# Fitting a nanobody to a bacterial thioredoxin domain-containing protein

The starting design is a nanobody that rests all three CDR loops on a bacterial thioredoxin domain-containing protein. Every structure and effect on binding described here comes from computation, not from experiment.

Target: MLKPNQTVPTLELPLTIDARFSLADQTPHTFTMLVFYRGKHCPICKKYLTEIGSKLGVITKRGINPFAISMDSPERAAVSHEEWETGDLPLAHSLTEDTAREWGLYISSGREGSEEPDVFSEPALFLIRPDGTLFFAQTQSAPFTRPSIDDLMDAVDFVVEKDYPARGNLT

Starting binder: QVQLQESGGGLVQPGGSLRLSCAASGFTDSRNYYRWYRQAPGEEREFVAFIFPVIGLKNYADSVKGRFTISRDNGKNTLYLQMNSLKPEDTAVYFCVAGDSKNKRSWGQGTQVTVSS

A model of the two together, with the target as the first chain:
Amino acid sequence: MLKPNQTVPTLELPLTIDARFSLADQTPHTFTMLVFYRGKHCPICKKYLTEIGSKLGVITKRGINPFAISMDSPERAAVSHEEWETGDLPLAHSLTEDTAREWGLYISSGREGSEEPDVFSEPALFLIRPDGTLFFAQTQSAPFTRPSIDDLMDAVDFVVEKDYPARGNLT
Amino acid sequence: QVQLQESGGGLVQPGGSLRLSCAASGFTDSRNYYRWYRQAPGEEREFVAFIFPVIGLKNYADSVKGRFTISRDNGKNTLYLQMNSLKPEDTAVYFCVAGDSKNKRSWGQGTQVTVSS
């Protein structure tokens, strides 16, 4: 389990745009926001990422660089890129099971007869400081409920205004 | 159609600076991203810098890190490459390249940069 104020694991992944994401290269003013999602098969993920995409102005105004991440293959992620109206939200793909476990994600097996891949990660949201240390972590074992983006932005405003420390920091 | 026009190239002495511009037009969707490439005579095109402007995602080739800066003017849809501490090895034609939501690339005509005494 990742602990606030500790350095997060490395993360480098291809994007659906012809580029790569490297967490080590990120220099956000406030946070890098990583939104791990289940993949193309998940309509709740589609709805959530579409909302994030529609709110990119609100997010980036606060100095937050958002990225969505799945274990999906390049081909499955390309379908989400084309069909999910996520705007300019970057979609990273090809997250490995080993890396997902390193990040403390819940991992599910695909249900027989479904469009689910054999293995995929469950939702999580992380806010990571420019120095690569963890500020906020939320993981969940099921597709239901996600952090409210509006509530999260209000929280970031409070954190920045008050210089509020990361919580849950004891190992 | 996406159209790209580079400008700002020229002759400069080693250690000098130059700023390249790329005027971009004709985009019809989101997820546009930009690169600078360069090509010296007899060489293959070489990646220089990348920007995805909406979230400020930037990458650079190792050979130019710390010396070159890619940026975009949101109001004018103009891409820039600020080149500092120029070396003779930076001599090349510099191309602006745009990618669309389907990763289709469009290339500019190029602008010559020559670094010599």

Numbering runs sequentially along each chain, with no antibody scheme. Binder Tyr33, Arg35, Asn103 and Arg105 gather around the target loop bearing Ile17 and Asp18. CDR2 covers a greasy patch at target Phe67 and Pro90, while binder Arg31 reaches target His81.

## The CDR1 and CDR2 contacts

Round 1. Binder Tyr33 lies against target Ile17 and Asp18, Val54 against target Asp88, and Leu57 against target Phe67. What do Y33L, V54P and L57I do?

Prediction: They are expected to reduce affinity sharply and are dropped. No reliable pose emerges. Proline may distort CDR2, but its effect cannot be separated from the others.

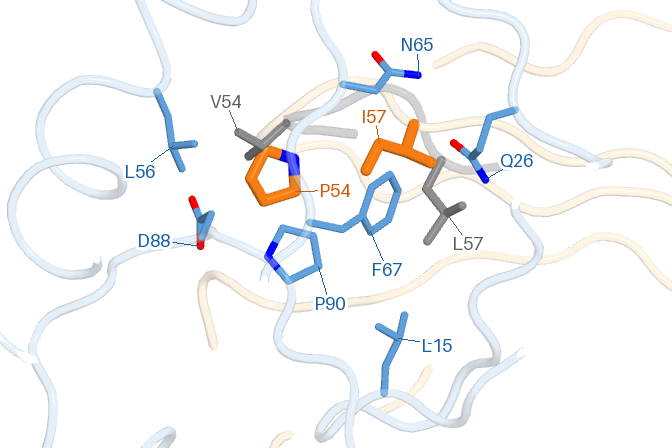
L57I and V54P near target Phe67 and Asp88, with old side chains gray, new ones orange and target residues blue. Dashes in these pictures mark polar contacts in a single prediction; the text counts only contacts that most of the models share.

Round 2. Binder Arg31 hydrogen-bonds to target His81, Thr86, Gly87 and Asp88. Phe52 contacts target Ile17, Asp88 and Pro90, and Asn59 grazes target Arg20 and Asp25. How do R31Q, F52M and N59G fare?

Prediction: Expected affinity is greatly reduced, so the starting design stays. The binder's placement is uncertain. Losing arginine's reach or loosening the backbone with glycine could contribute.

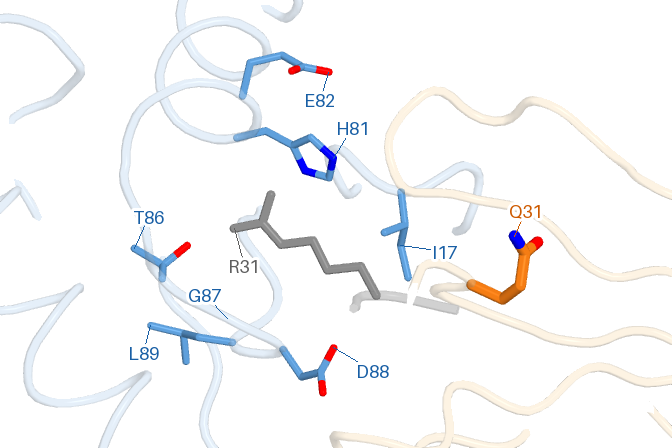
R31Q, overlaid on the earlier pose, near target His81, Thr86 and Asp88.

Round 3. Binder Ser30 brushes target Gly87 and Asp88, and Leu57 meets target Phe67. What follows from S30R and L57K?

Prediction: The pair is expected to reduce affinity severely and is discarded. There is no dependable pose to inspect, though a charged lysine may be a poor partner for the phenyl ring.

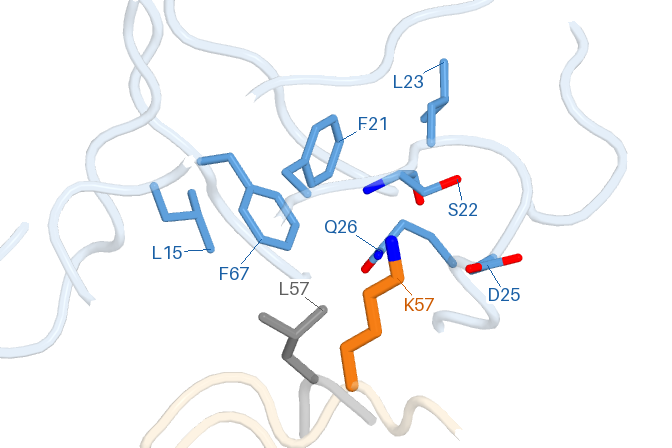
L57K, overlaid on the earlier pose, near target Gln26 and Phe67.

Round 4. Binder Phe52 spans target Ile17, Asp88 and Pro90, and Ile55 covers target Pro66, Phe67 and Pro90. Asn103 bonds to the target backbone at Thr16 and Asp18. What about F52P, I55F and N103Y?

Prediction: A large reduction in affinity is expected, and the running best stands. The binding geometry is unresolved. The new aromatic rings may crowd their sites, or proline may bend CDR2.

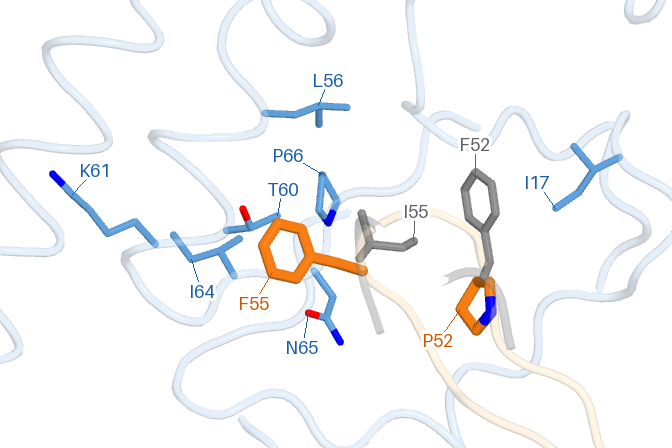
I55F and F52P, overlaid on the earlier pose, near target Ile17, Thr60 and Pro66.

Round 5. Binder Asn32 has no lasting target contact, while Tyr33 touches target Ile17 and Asp18. What do N32S and Y33H bring?

Prediction: Together they are expected to enhance affinity greatly, giving a new running best. Ser32 makes no steady contact, and His33 keeps only target Ile17. The contacts do not explain the gain, and neither mutation can claim it alone.

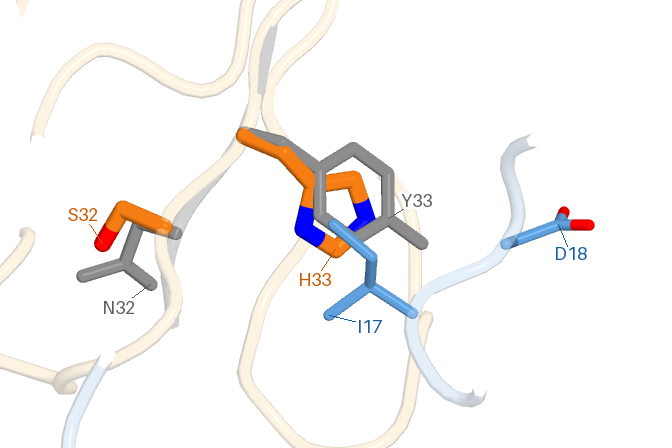
Y33H and N32S with target Ile17 and Asp18.

## The surface around target Phe67 and Ala19

Round 6. Binder Ser32 has no regular partner, and Ile55 sits on target Pro66, Phe67 and Pro90. How do S32M and I55S compare?

Prediction: They are expected to reduce affinity steeply and are set aside. No trustworthy pose results. Serine is plausibly too small and polar for this hydrophobic patch.

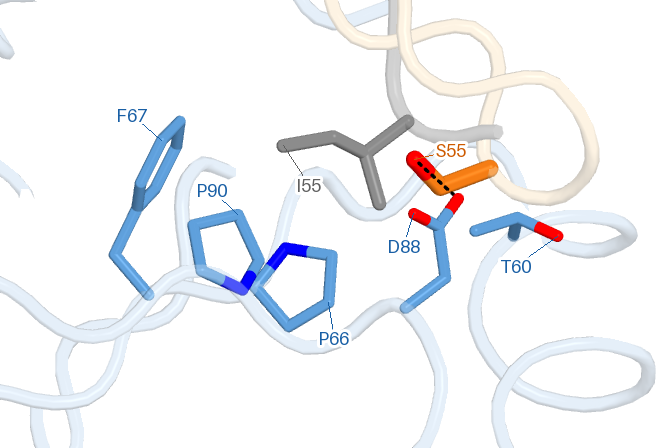
I55S near target Pro66, Phe67 and Pro90.

Round 7. Binder Arg31 bonds to target His81 and the nearby loop, Phe50 touches target Ala19, and Ile55 covers the target's Phe67 patch. What happens with R31L, F50T and I55L?

Prediction: Affinity is expected to be much reduced, so none is kept. The pose is again uncertain. Leucine lacks arginine's hydrogen-bonding side chain, threonine offers less surface than phenylalanine, and position 55 loses its beta branch. Any of these could matter.

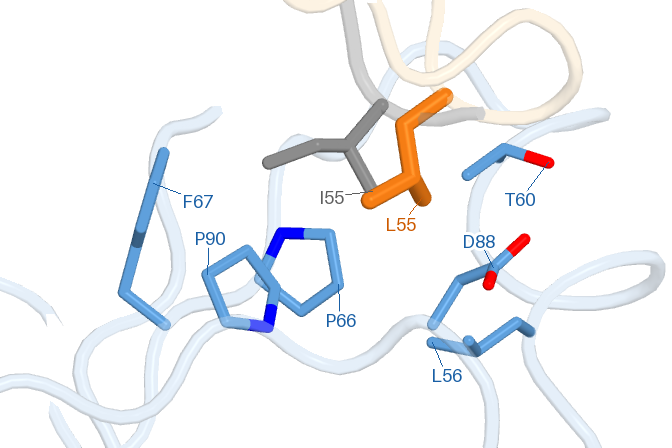
I55L near target Leu56, Phe67 and Pro90.

Round 8. Binder Phe50 rests on target Ala19, and Asn103 bonds to the backbone of target Thr16 and Asp18. What is the effect of F50W and N103P?

Prediction: The pair is expected to reduce affinity strongly and is dropped. Trp50 reaches target Leu15, Ile17, Ala19 and Phe67 and bonds to the target's Arg20 backbone. However, Pro103 loses contact, the pose shifts, and binder Ile55 leaves target Pro66 and Phe67. These losses probably outweigh the added packing.

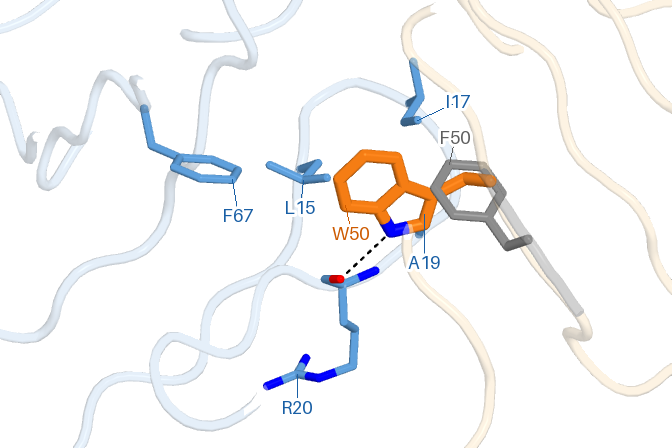
F50W among target Leu15, Ile17, Ala19, Arg20 and Phe67.

Round 9. Binder Arg35 bonds to the backbone of target Asp18, while Ile55 and Leu57 share target Phe67. Where do R35I, I55Y and L57P lead?

Prediction: Expected affinity is heavily reduced, leaving the running best in place. Ile35 meets target Ile17, Tyr55 moves to target Leu56, Thr60 and Asp88, and Pro57 keeps target Phe67. The binder shifts, perhaps because it loses a backbone anchor while accommodating a bulky ring.

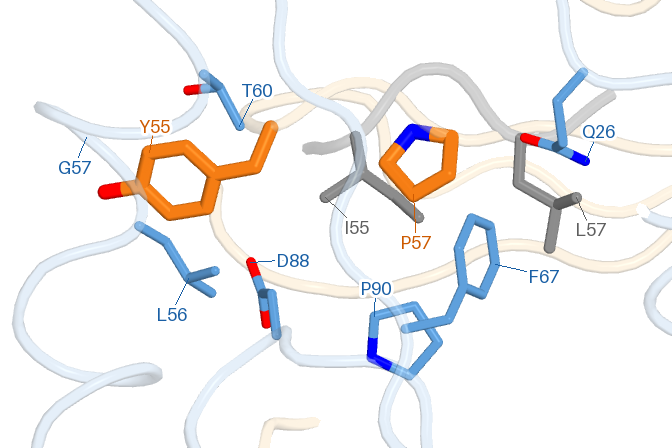
I55Y and L57P near target Leu56, Thr60, Phe67 and Asp88.

## CDR2 beside target Pro90 and Asn65

Round 10. Binder Phe52 contacts target Ile17, Asp88 and Pro90. What does F52M do alone?

Prediction: It is expected to enhance affinity and joins the running best. Met52 retains target Ile17 and Pro90. Binder Ser32 gains a hydrogen bond to target Asp88, and Arg35 gains one to the target's Ile17 backbone, although Arg31 releases target His81. A flexible chain may let its neighbours settle. The loss in round 2 therefore probably reflects the accompanying mutations or the earlier CDR1 sequence.

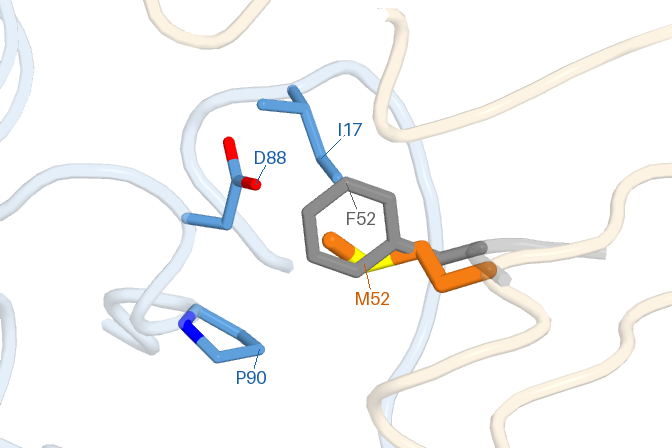
F52M with target Ile17, Asp88 and Pro90.

Round 11. The backbone of binder Gly56 now hydrogen-bonds to target Asn65. How does G56K fare?

Prediction: Affinity is expected to stay about level, and glycine remains. Lys56 only grazes target Asn65, while binder Met52 trades target Ile17 for Asp88. The long side chain appears to add little.

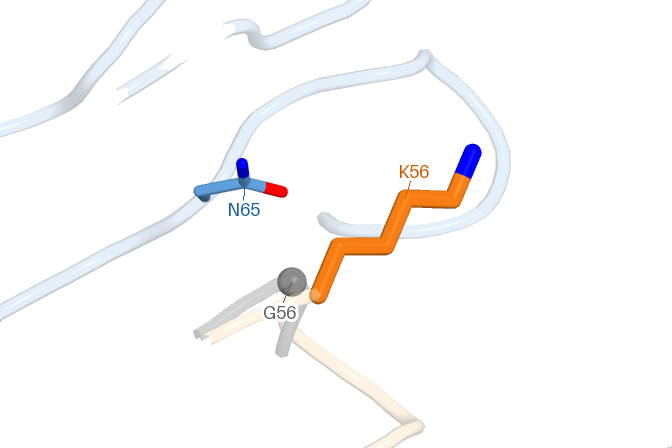
G56K beside target Asn65.

Round 12. Starting from that same bond between binder Gly56 and target Asn65, what does G56N do?

Prediction: It leaves expected affinity essentially unchanged and is not adopted. Asn56 finds no stable partner. Binder Ile55 gains target Asn65 but loses target Leu56, and Met52 loses packing. Position 56 seems tolerant of polar side chains.

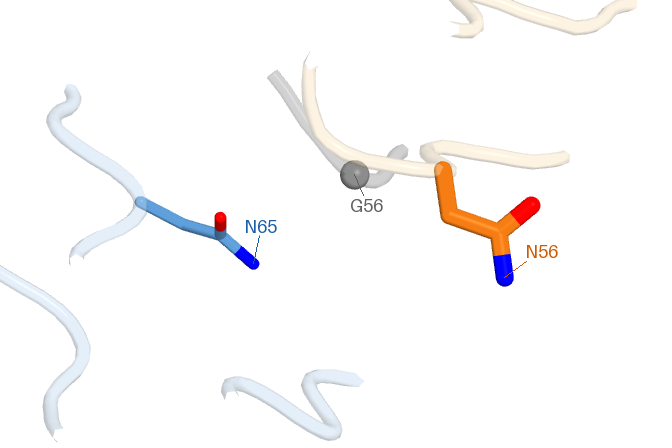
G56N beside target Asn65.

Round 13. Binder His33 now lightly touches target Ile17, and Val54 rests on target Thr60. What follows from H33Y and V54I?

Prediction: They are expected to reduce affinity and are discarded. Tyr33 presses on target Ile17 and Ile54 keeps target Thr60, but binder Ser32, Ser101 and Lys102 lose contacts with target Asp88, Gly87 and Trp84, respectively. Extra bulk may displace the neighbouring loops.

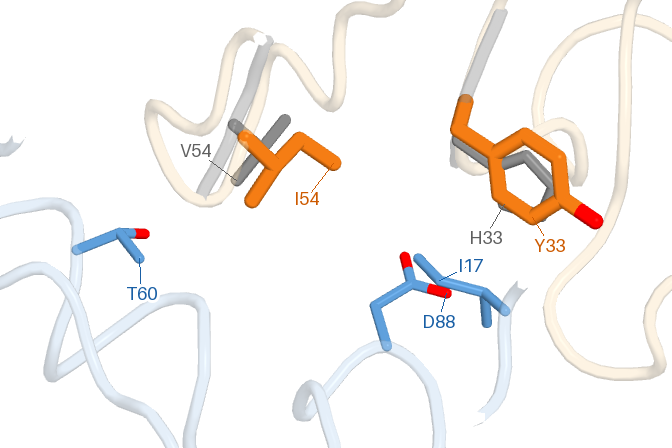
V54I and H33Y with target Ile17, Thr60 and Asp88.

Round 14. Binder Pro53 has no persistent contact, Ile55 covers target Leu56, Pro66, Phe67 and Pro90, and Gly56 bonds to target Asn65. What do P53E, I55V and G56N do?

Prediction: Enhanced affinity is expected, and all three enter the running best. Glu53 has no steady partner. Val55 keeps target Phe67 and Pro90 while its backbone bonds to target Gln26 and Asn65. The Asn56 backbone also bonds to target Gln26. Since G56N alone is neutral, removing proline or trimming isoleucine may be what lets the loop reseat.

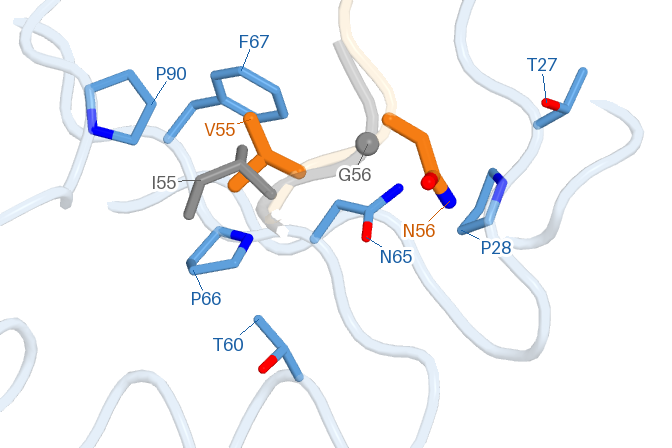
I55V and G56N near target Asn65, Phe67 and Pro90.

## CDR1 and the target's aspartates

Round 15. Binder Ser32 now skims target Asp88, and Arg35 bonds to the backbone of target Ile17 and Asp18. How do S32R and R35K fare?

Prediction: The pair is expected to reduce affinity and is not kept. Arg32 forms a salt bridge with target Asp88 and Lys35 preserves the backbone bonds, but binder Val55 and Asn56 lose target Gln26. The new charge pair may not repay that disturbance to CDR2.

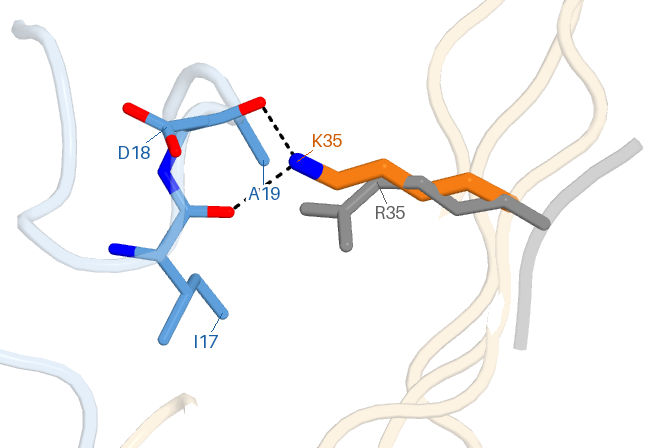
R35K with target Ile17, Asp18 and Ala19.

## The whole interface

The overall best comes from round 14 and carries N32S, Y33H, F52M, P53E, I55V and G56N. Its interface is modelled with confidence, and its expected affinity is greatly enhanced over the start.

Final binder: QVQLQESGGGLVQPGGSLRLSCAASGFTDSRSHYRWYRQAPGEEREFVAFIMEVVNLKNYADSVKGRFTISRDNGKNTLYLQMNSLKPEDTAVYFCVAGDSKNKRSWGQGTQVTVSS

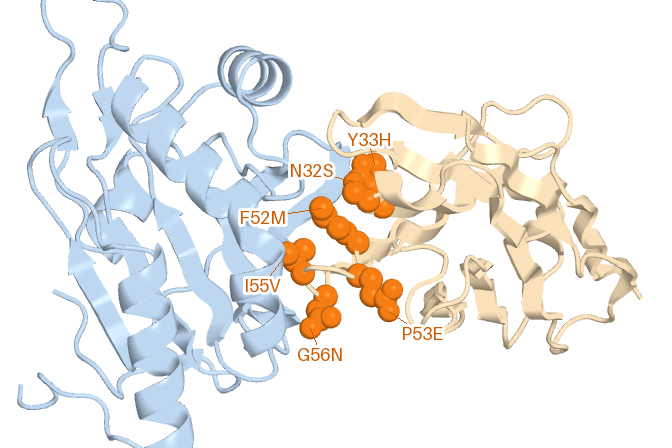
The final complex, with the target pale blue, the binder pale orange and side chains that differ from the start as orange spheres.

At target Ile17 and Asp18, the predictions favor polar anchors beside nonpolar packing. Binder Arg35 holds the target backbone, Asn103 hydrogen-bonds to the aspartate, and Arg105 pairs with its charge, while His33 and Phe50 cover the isoleucine. Nearby, binder Ser101 and Lys102 bond to the target's His81 region.

Over target Leu56, Phe67 and Pro90, the predictions favor modest hydrophobic side chains: flexible Met52 and compact Val54 and Val55 on the binder, with the CDR2 backbone free to reach target Gln26 and Asn65. Binder position 56 appears forgiving.

They disfavor combinations that put aromatics, leucine or serine at binder position 55, enlarge position 32, introduce proline at contact sites, or remove the hydrogen-bonding groups at 35 and 103. These warnings come from grouped mutations, so individual blame remains uncertain. Throughout, a new local contact has to be weighed against what the other loops give up.